Engineer: What surface does this 66-residue minibinder cover on its target, a bacterial methylated-DNA--[protein]-cysteine S-methyltransferase?

Target: MKKYPPFYQKAWKACMTIPPGQTRSYKWLAARAGNPKAARAAAIAMKNNPFAPLVPCHRVIRSDGSLGGYSGPGGIKRKMRLLRKESQRKKSNQ

Starting binder: PPPSMSRAELKRAQIEAYDRRLRRAIADGEDAVETIDEIMEEAQGFDDDELDAVPDMIFEVIMEFQ

Structure prediction before any mutation:
Amino acid sequence: MKKYPPFYQKAWKACMTIPPGQTRSYKWLAARAGNPKAARAAAIAMKNNPFAPLVPCHRVIRSDGSLGGYSGPGGIKRKMRLLRKESQRKKSNQ
Amino acid sequence: PPPSMSRAELKRAQIEAYDRRLRRAIADGEDAVETIDEIMEEAQGFDDDELDAVPDMIFEVIMEFQ
């Protein structure tokens, strides 16, 4: 039995479906994970993601397009760097 | 492209190939993030109803190598 809540596991799996160079909202992630009203829980799941960057939580942002106040030390700046780098790869990928 | 395989059998074989590819990358100390992104990109073109099977496989592999 895994020690992670089922909702966290569903959120992490949904997060893996986000392609590099794209982003999704926490609201989208919560709906994909089976509870569309749980955007805050989805944000907490991303904050507690022990598999970053394999589970690419940096690709999840707030609905208004802001990165949100979520991050550990250096997290927002690193999140921006990763998204910028992946946006360049996305152009070559199409 | 085997002529005798069903669509379901082809999908399972492709998922097994992705599994081997990911495990090889991790075992060799390679950047698994790039491998995962490549697998997910390739899977987008194959099947809407089997898309969850690929993230499920990846997550299981990640959990085994933690």

Analyst: The binder's second and third helices cover a target helix bearing W12, K13, M16 and T17, and a hydrophobic loop bearing F51, P53 and L54, with target R59 nearby. All structures and binding effects discussed here are computed, not measured in a laboratory.

Engineer: What does F59M/I62P do? In binder helix 3, F59 rests against target Q9, W12, K13, M16 and F51, and I62 against F51 and L54.

Analyst: Predicted binding is greatly reduced, and no reliable pose emerges. Proline lacks the backbone hydrogen bond donor that a helix uses, making it the likelier culprit, though the mutations aren't separated.

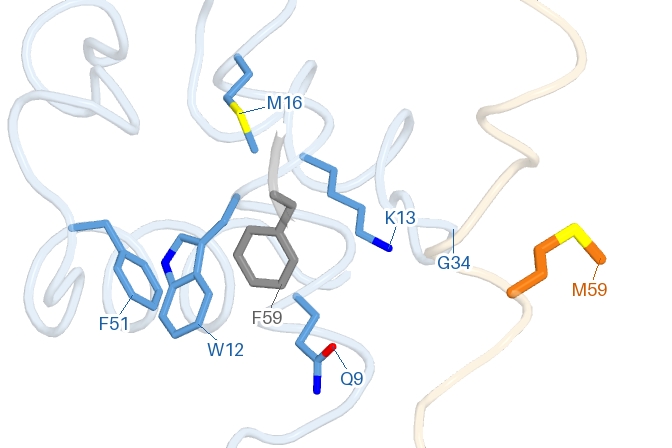
F59M is laid onto the earlier pose, with the old side chain gray, the new one orange and target Q9, W12, K13, M16 and F51 blue. In every panel, a dashed line is a polar contact in that particular model; the text follows the consensus of the predictions, so the two can differ.

Engineer: And I36V/I62P? Binder I36, in helix 2, shares target L54 with I62.

Analyst: The calculation strongly disfavors it and cannot place the binder with confidence. Both variants contain I62P, which points toward a disrupted helix 3.

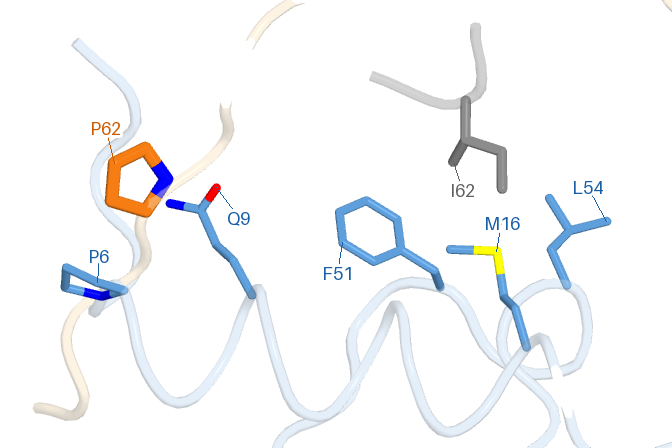
I62P is laid onto the earlier pose near target M16, F51 and L54.

Engineer: How about I36Q/E41R? I36 touches target L54, while E41, also in helix 2, only grazes target N93.

Analyst: Predicted binding is essentially unchanged, so the starting design remains the baseline. Q36 still lies against L54 and hydrogen bonds to its backbone, perhaps offsetting the cost of added polarity. R41 finds no lasting partner.

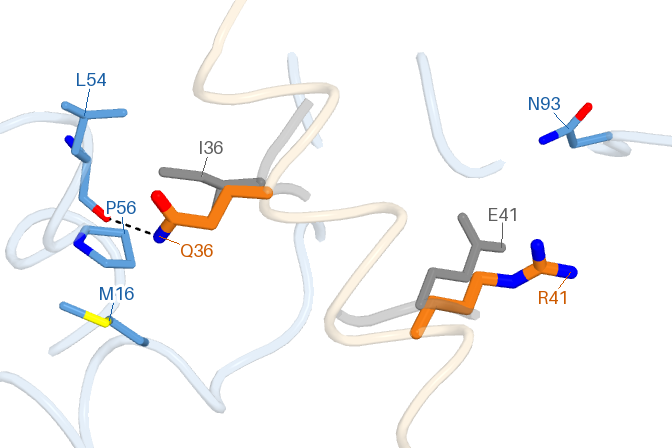
I36Q and E41R appear with target M16, L54, P56 and N93.

Engineer: What about L51W, in helix 3, where the leucine just brushes target R32?

Analyst: The modelled interaction stays about the same, and the mutation isn't kept. W51 meets target T17 while binder M63 loses target Y4, so gain and loss may cancel.

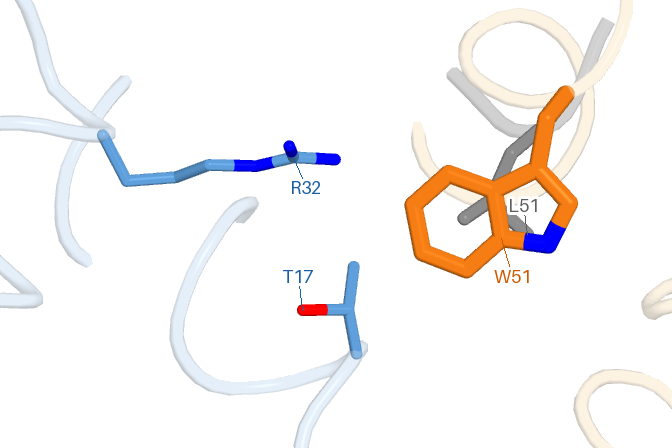
L51W is shown beside target T17 and R32.

Engineer: I62L swaps isomers at the position facing target F51 and L54. What happens?

Analyst: Predicted binding is greatly improved, and this becomes the baseline. L62 keeps both partners, and binder Q66 gains a hydrogen bond to target Y4. Leucine branches farther from the backbone and suits helices better, so it may settle more comfortably against the loop.

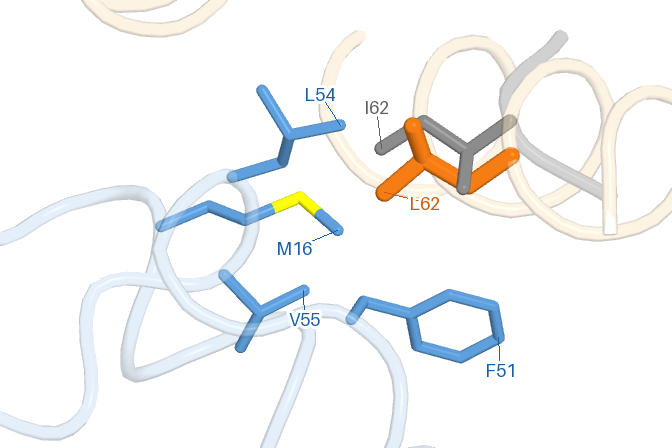
I62L sits among target M16, F51, L54 and V55.

Engineer: And V33A/M63A? V33, in helix 2, contacts target P53 and L54, and M63, in helix 3, contacts Y4.

Analyst: The modelled interaction gets much weaker. A33 retains only L54, and A63 has no steady contact. Binder F59 trades target Q9 for V55, and the Q66 hydrogen bond disappears. Alanine probably leaves too much surface uncovered, at one position or both.

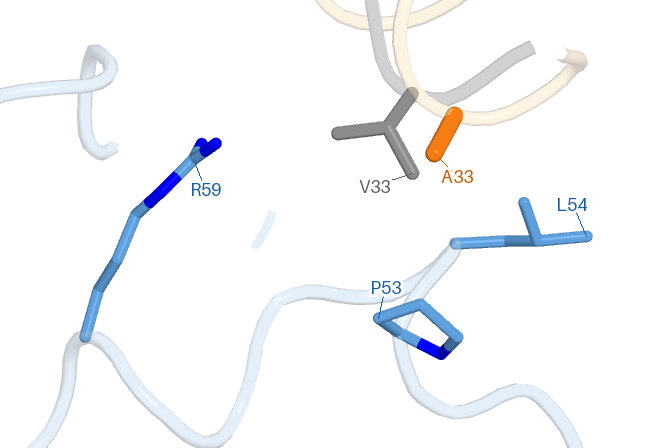
V33A is drawn with target P53, L54 and R59.

Engineer: What does F59M do alone, replacing the ring that spans target Q9, W12, K13, M16 and F51?

Analyst: It is predicted to destabilize the complex. M59 keeps those partners except Q9, which binder M63 picks up. A flexible chain may fill this space less well than the ring in this baseline.

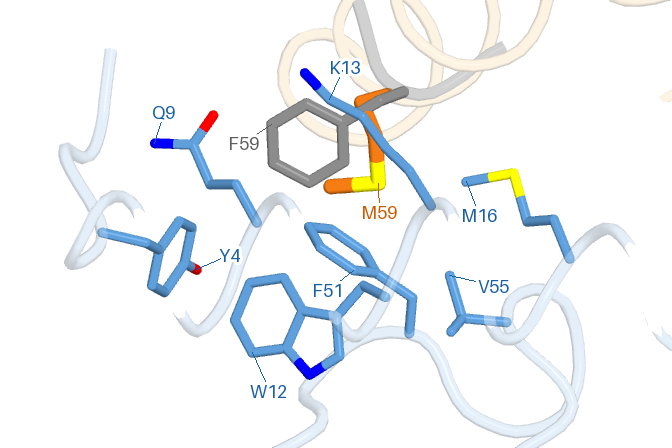
F59M appears with target Q9, W12, K13, M16 and F51.

Engineer: And I36T/F59M, which also changes the isoleucine resting on target L54?

Analyst: Predicted binding falls sharply. T36 hardly reaches L54, M59 exchanges target Q9 for M1, and binder M63 and Q66 both lose target Y4. The drop exceeds that of F59M alone, suggesting that threonine is too short to cover L54.

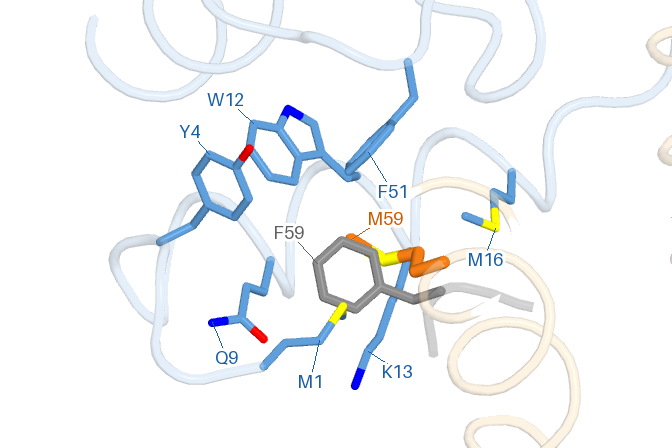
F59M is shown with target M1, W12, K13, M16 and F51.

Engineer: The binder's terminal Q66 hydrogen bonds to target Y4 and leans on F51. How does Q66F fare?

Analyst: It is disfavored by the calculation. F66 contacts target F51 and L54 and makes a backbone hydrogen bond to K2, but these apparently don't repay the lost bond to Y4.

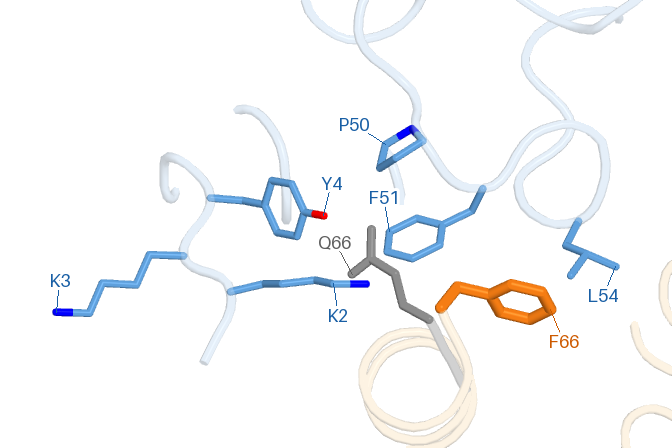
Q66F lies near target K2, Y4, F51 and L54.

Engineer: What about D37Y/L62M? D37, in helix 2, touches target P20 and forms salt bridges with R59 and R89, while L62 covers F51 and L54.

Analyst: Predicted binding is much reduced, with no dependable pose. Tyrosine cannot supply the negative charge those arginines pair with, a plausible cause, though L62M may contribute.

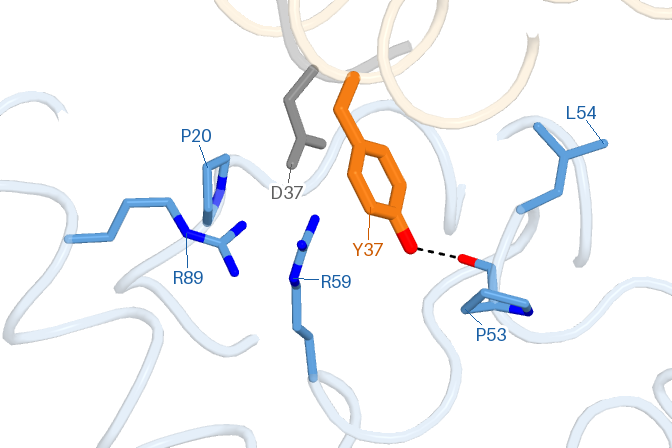
D37Y is drawn with target P20, R59 and R89.

Engineer: And D37F alone, at that same site beside target P20, R59 and R89?

Analyst: The calculation heavily disfavors it, and the binder's placement is again uncertain. Replacing the aspartate is enough this time, probably because the salt bridges vanish, although the ring's bulk could also matter.

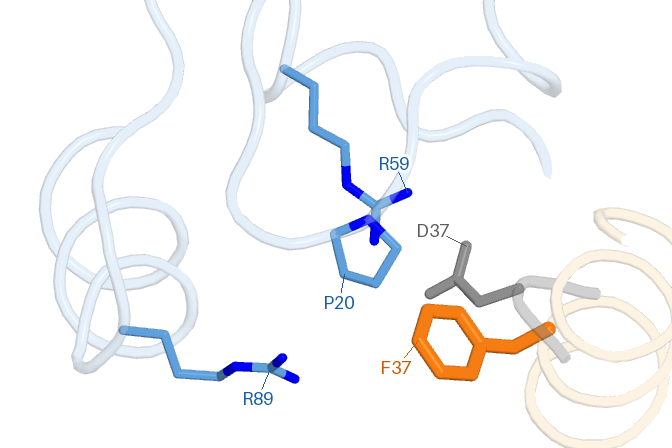
D37F appears beside target P20, R59 and R89.

Engineer: K11R/D52E changes binder helices 1 and 3, where neither residue steadily touches the target. What is the result?

Analyst: The pair is favored by the calculation and joins I62L in the baseline. Neither new residue makes a steady contact either, so the contacts don't explain the gain.

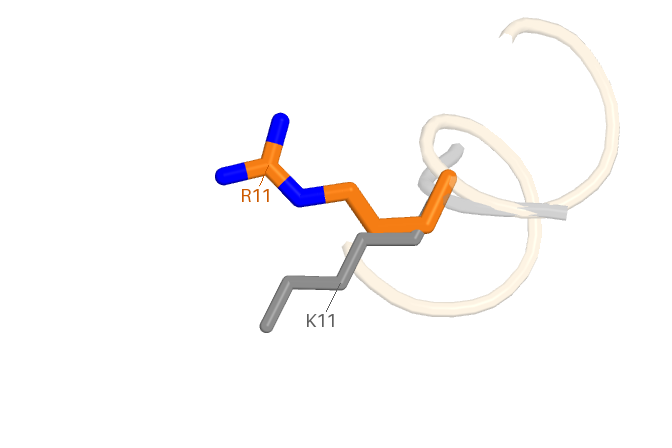
K11R is shown with no target residue close enough to draw.

Engineer: How about A32P, in helix 2, where alanine lightly touches target L54?

Analyst: It is predicted to destabilize the complex severely, leaving no trustworthy pose. Proline may distort the stretch of helix that presents binder V33, I36 and D37.

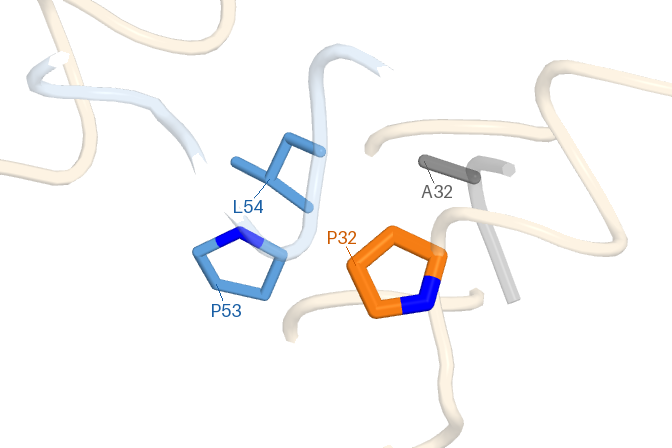
A32P sits near target P53 and L54.

Engineer: And A32E/L62E? A32 skims target L54, and L62 lies against both F51 and L54.

Analyst: Predicted binding drops steeply, and the binder has no convincing placement. Burying a charge at position 62 against hydrophobic residues is probably costly, but neither mutation is isolated.

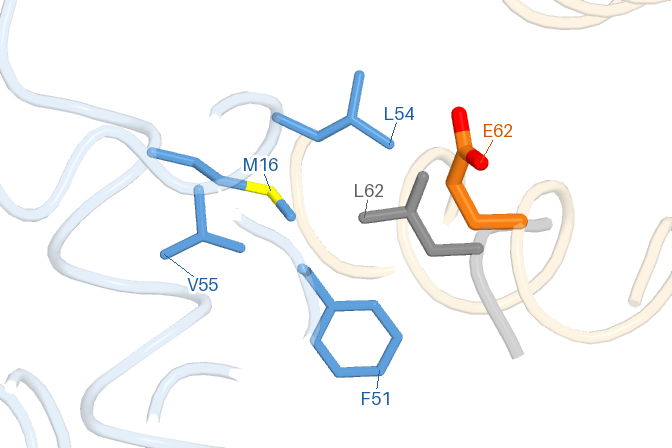
L62E is drawn among target M16, F51, L54 and V55.

Engineer: What does I36V/Q66Y do, given that I36 meets target L54 and Q66 meets Y4 and F51?

Analyst: The modelled interaction gets weaker. V36 scarcely reaches L54, and Y66 rests on F51 and L54 without bonding to Y4. Either loss could be responsible, and they echo the I36T and Q66F variants.

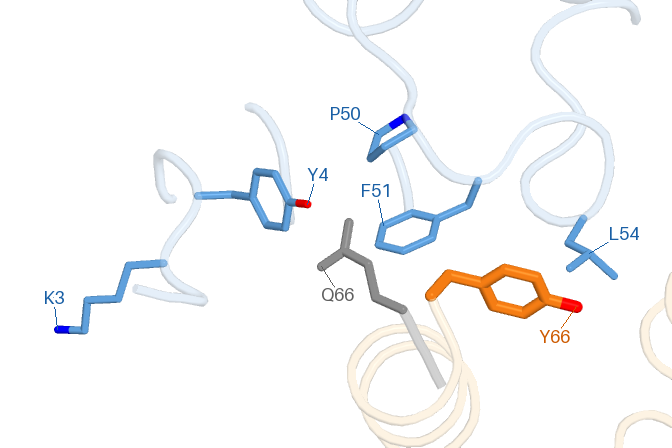
Q66Y appears with target Y4, P50, F51 and L54.

Engineer: What about P55L/F59M? In helix 3, P55 touches target K13, and F59 spans Q9, W12, K13, M16 and F51.

Analyst: This pair is predicted to stabilize the complex, and both mutations enter the baseline. L55 reaches target K13, M16 and T17, while M59 cedes Q9 to binder M63. Binder E52 also gains a salt bridge with K13. Since F59M alone is disfavored on an earlier baseline, P55L probably drives the gain, through wider packing and perhaps a more regular helix, but it is never seen alone.

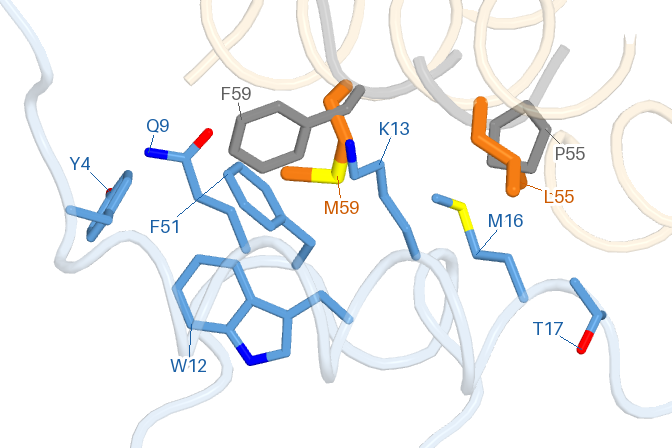
P55L and F59M are shown with target W12, K13, M16, T17 and F51.

Engineer: M59 now contacts target W12, K13, M16 and F51. How does M59Q fare?

Analyst: Predicted binding is greatly reduced. Q59 touches only target M1 and K13, and binder M63 shifts from Q9 to F51. Glutamine is close to methionine in size, so its polar amide is the likely mismatch with this hydrophobic patch.

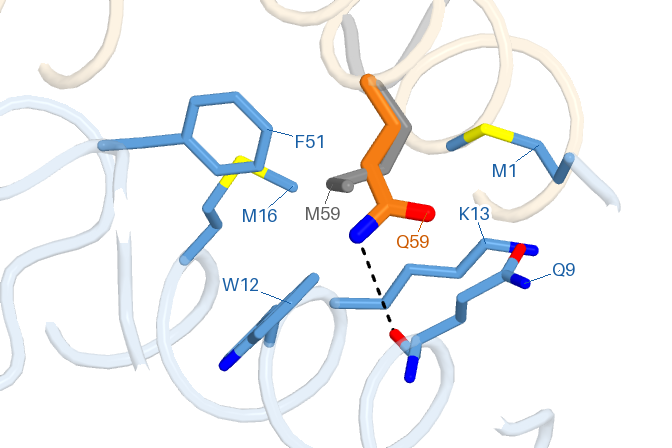
M59Q lies near target M1, W12, K13, M16 and F51.

Engineer: And V33A/L62A? V33 covers target P53 and L54, and L62 covers F51 and L54.

Analyst: The modelled interaction becomes far weaker. A33 keeps only P53 and A62 only F51. Both let go of L54, which suggests that enclosing this target leucine matters.

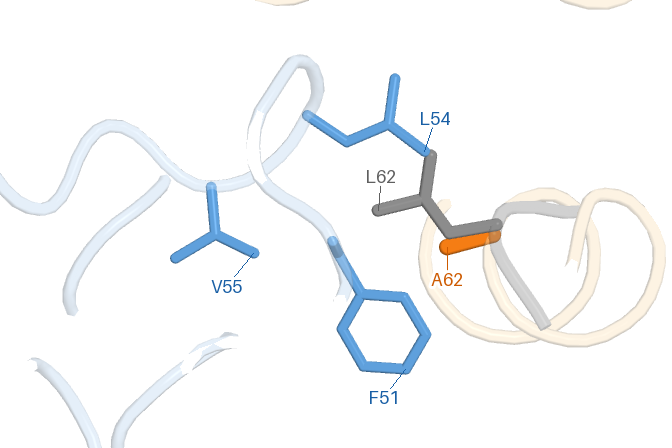
L62A is drawn beside target F51, L54 and V55.

Engineer: What happens with D56Y/Q66S? D56, in helix 3, forms a salt bridge with target K13, and Q66 engages Y4 and F51.

Analyst: The calculation strongly disfavors it. Y56 merely brushes K13, S66 merely brushes F51, and binder A32 loses its packing against target L54. Removing the salt bridge and hydrogen bond together probably accounts for the drop, in unknown shares.

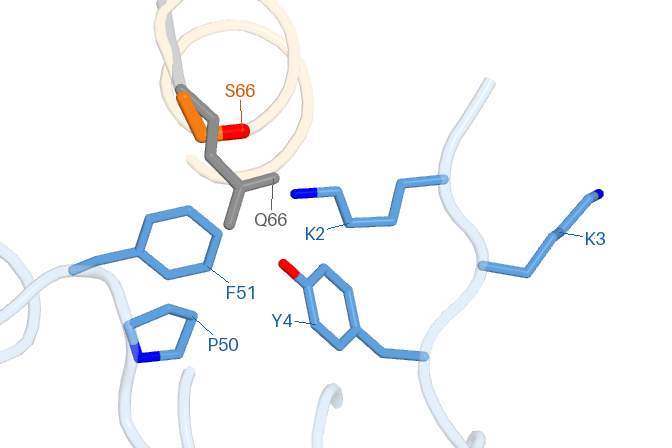
Q66S appears with target Y4, P50 and F51.

Engineer: Which design comes out best overall?

Analyst: The one carrying K11R/D52E/P55L/F59M/I62L. Its predicted binding is greatly improved over the start, and its interface is modelled with confidence.

Final binder: PPPSMSRAELRRAQIEAYDRRLRRAIADGEDAVETIDEIMEEAQGFDDDELEAVLDMIMEVLMEFQ

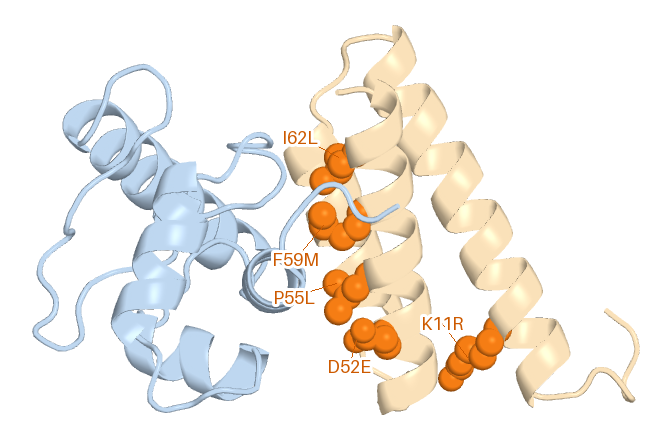
The final complex shows the target in pale blue and the binder in pale orange, with side chains that differ from the start as orange spheres.

Engineer: So what does this target want from a binder?

Analyst: The predictions favor a hydrophobic center with polar partners around it. Binder V33, I36 and L62 enclose target L54, with leucine at 62 the clearest single gain. Position 36 seems to need reach, since a glutamine variant is tolerated while valine and threonine appear only in disfavored pairs. Along the target helix, binder M40, L55, I58 and M59 supply nonpolar cover. Position 59 suits a large hydrophobic side chain: phenylalanine wins the direct comparison, and methionine serves alongside L55.

Around that center, the predictions favor binder D37 facing target R59 and R89, acidic residues at 52 and 56 facing K13, and glutamine at 66 bonding to Y4. They argue against proline at 32, an aromatic ring at 37 or 66, and glutamine at 59. On the evidence of paired mutations only, they also discourage proline or a negative charge at 62, and trimming 33, 62 or 63 to alanine.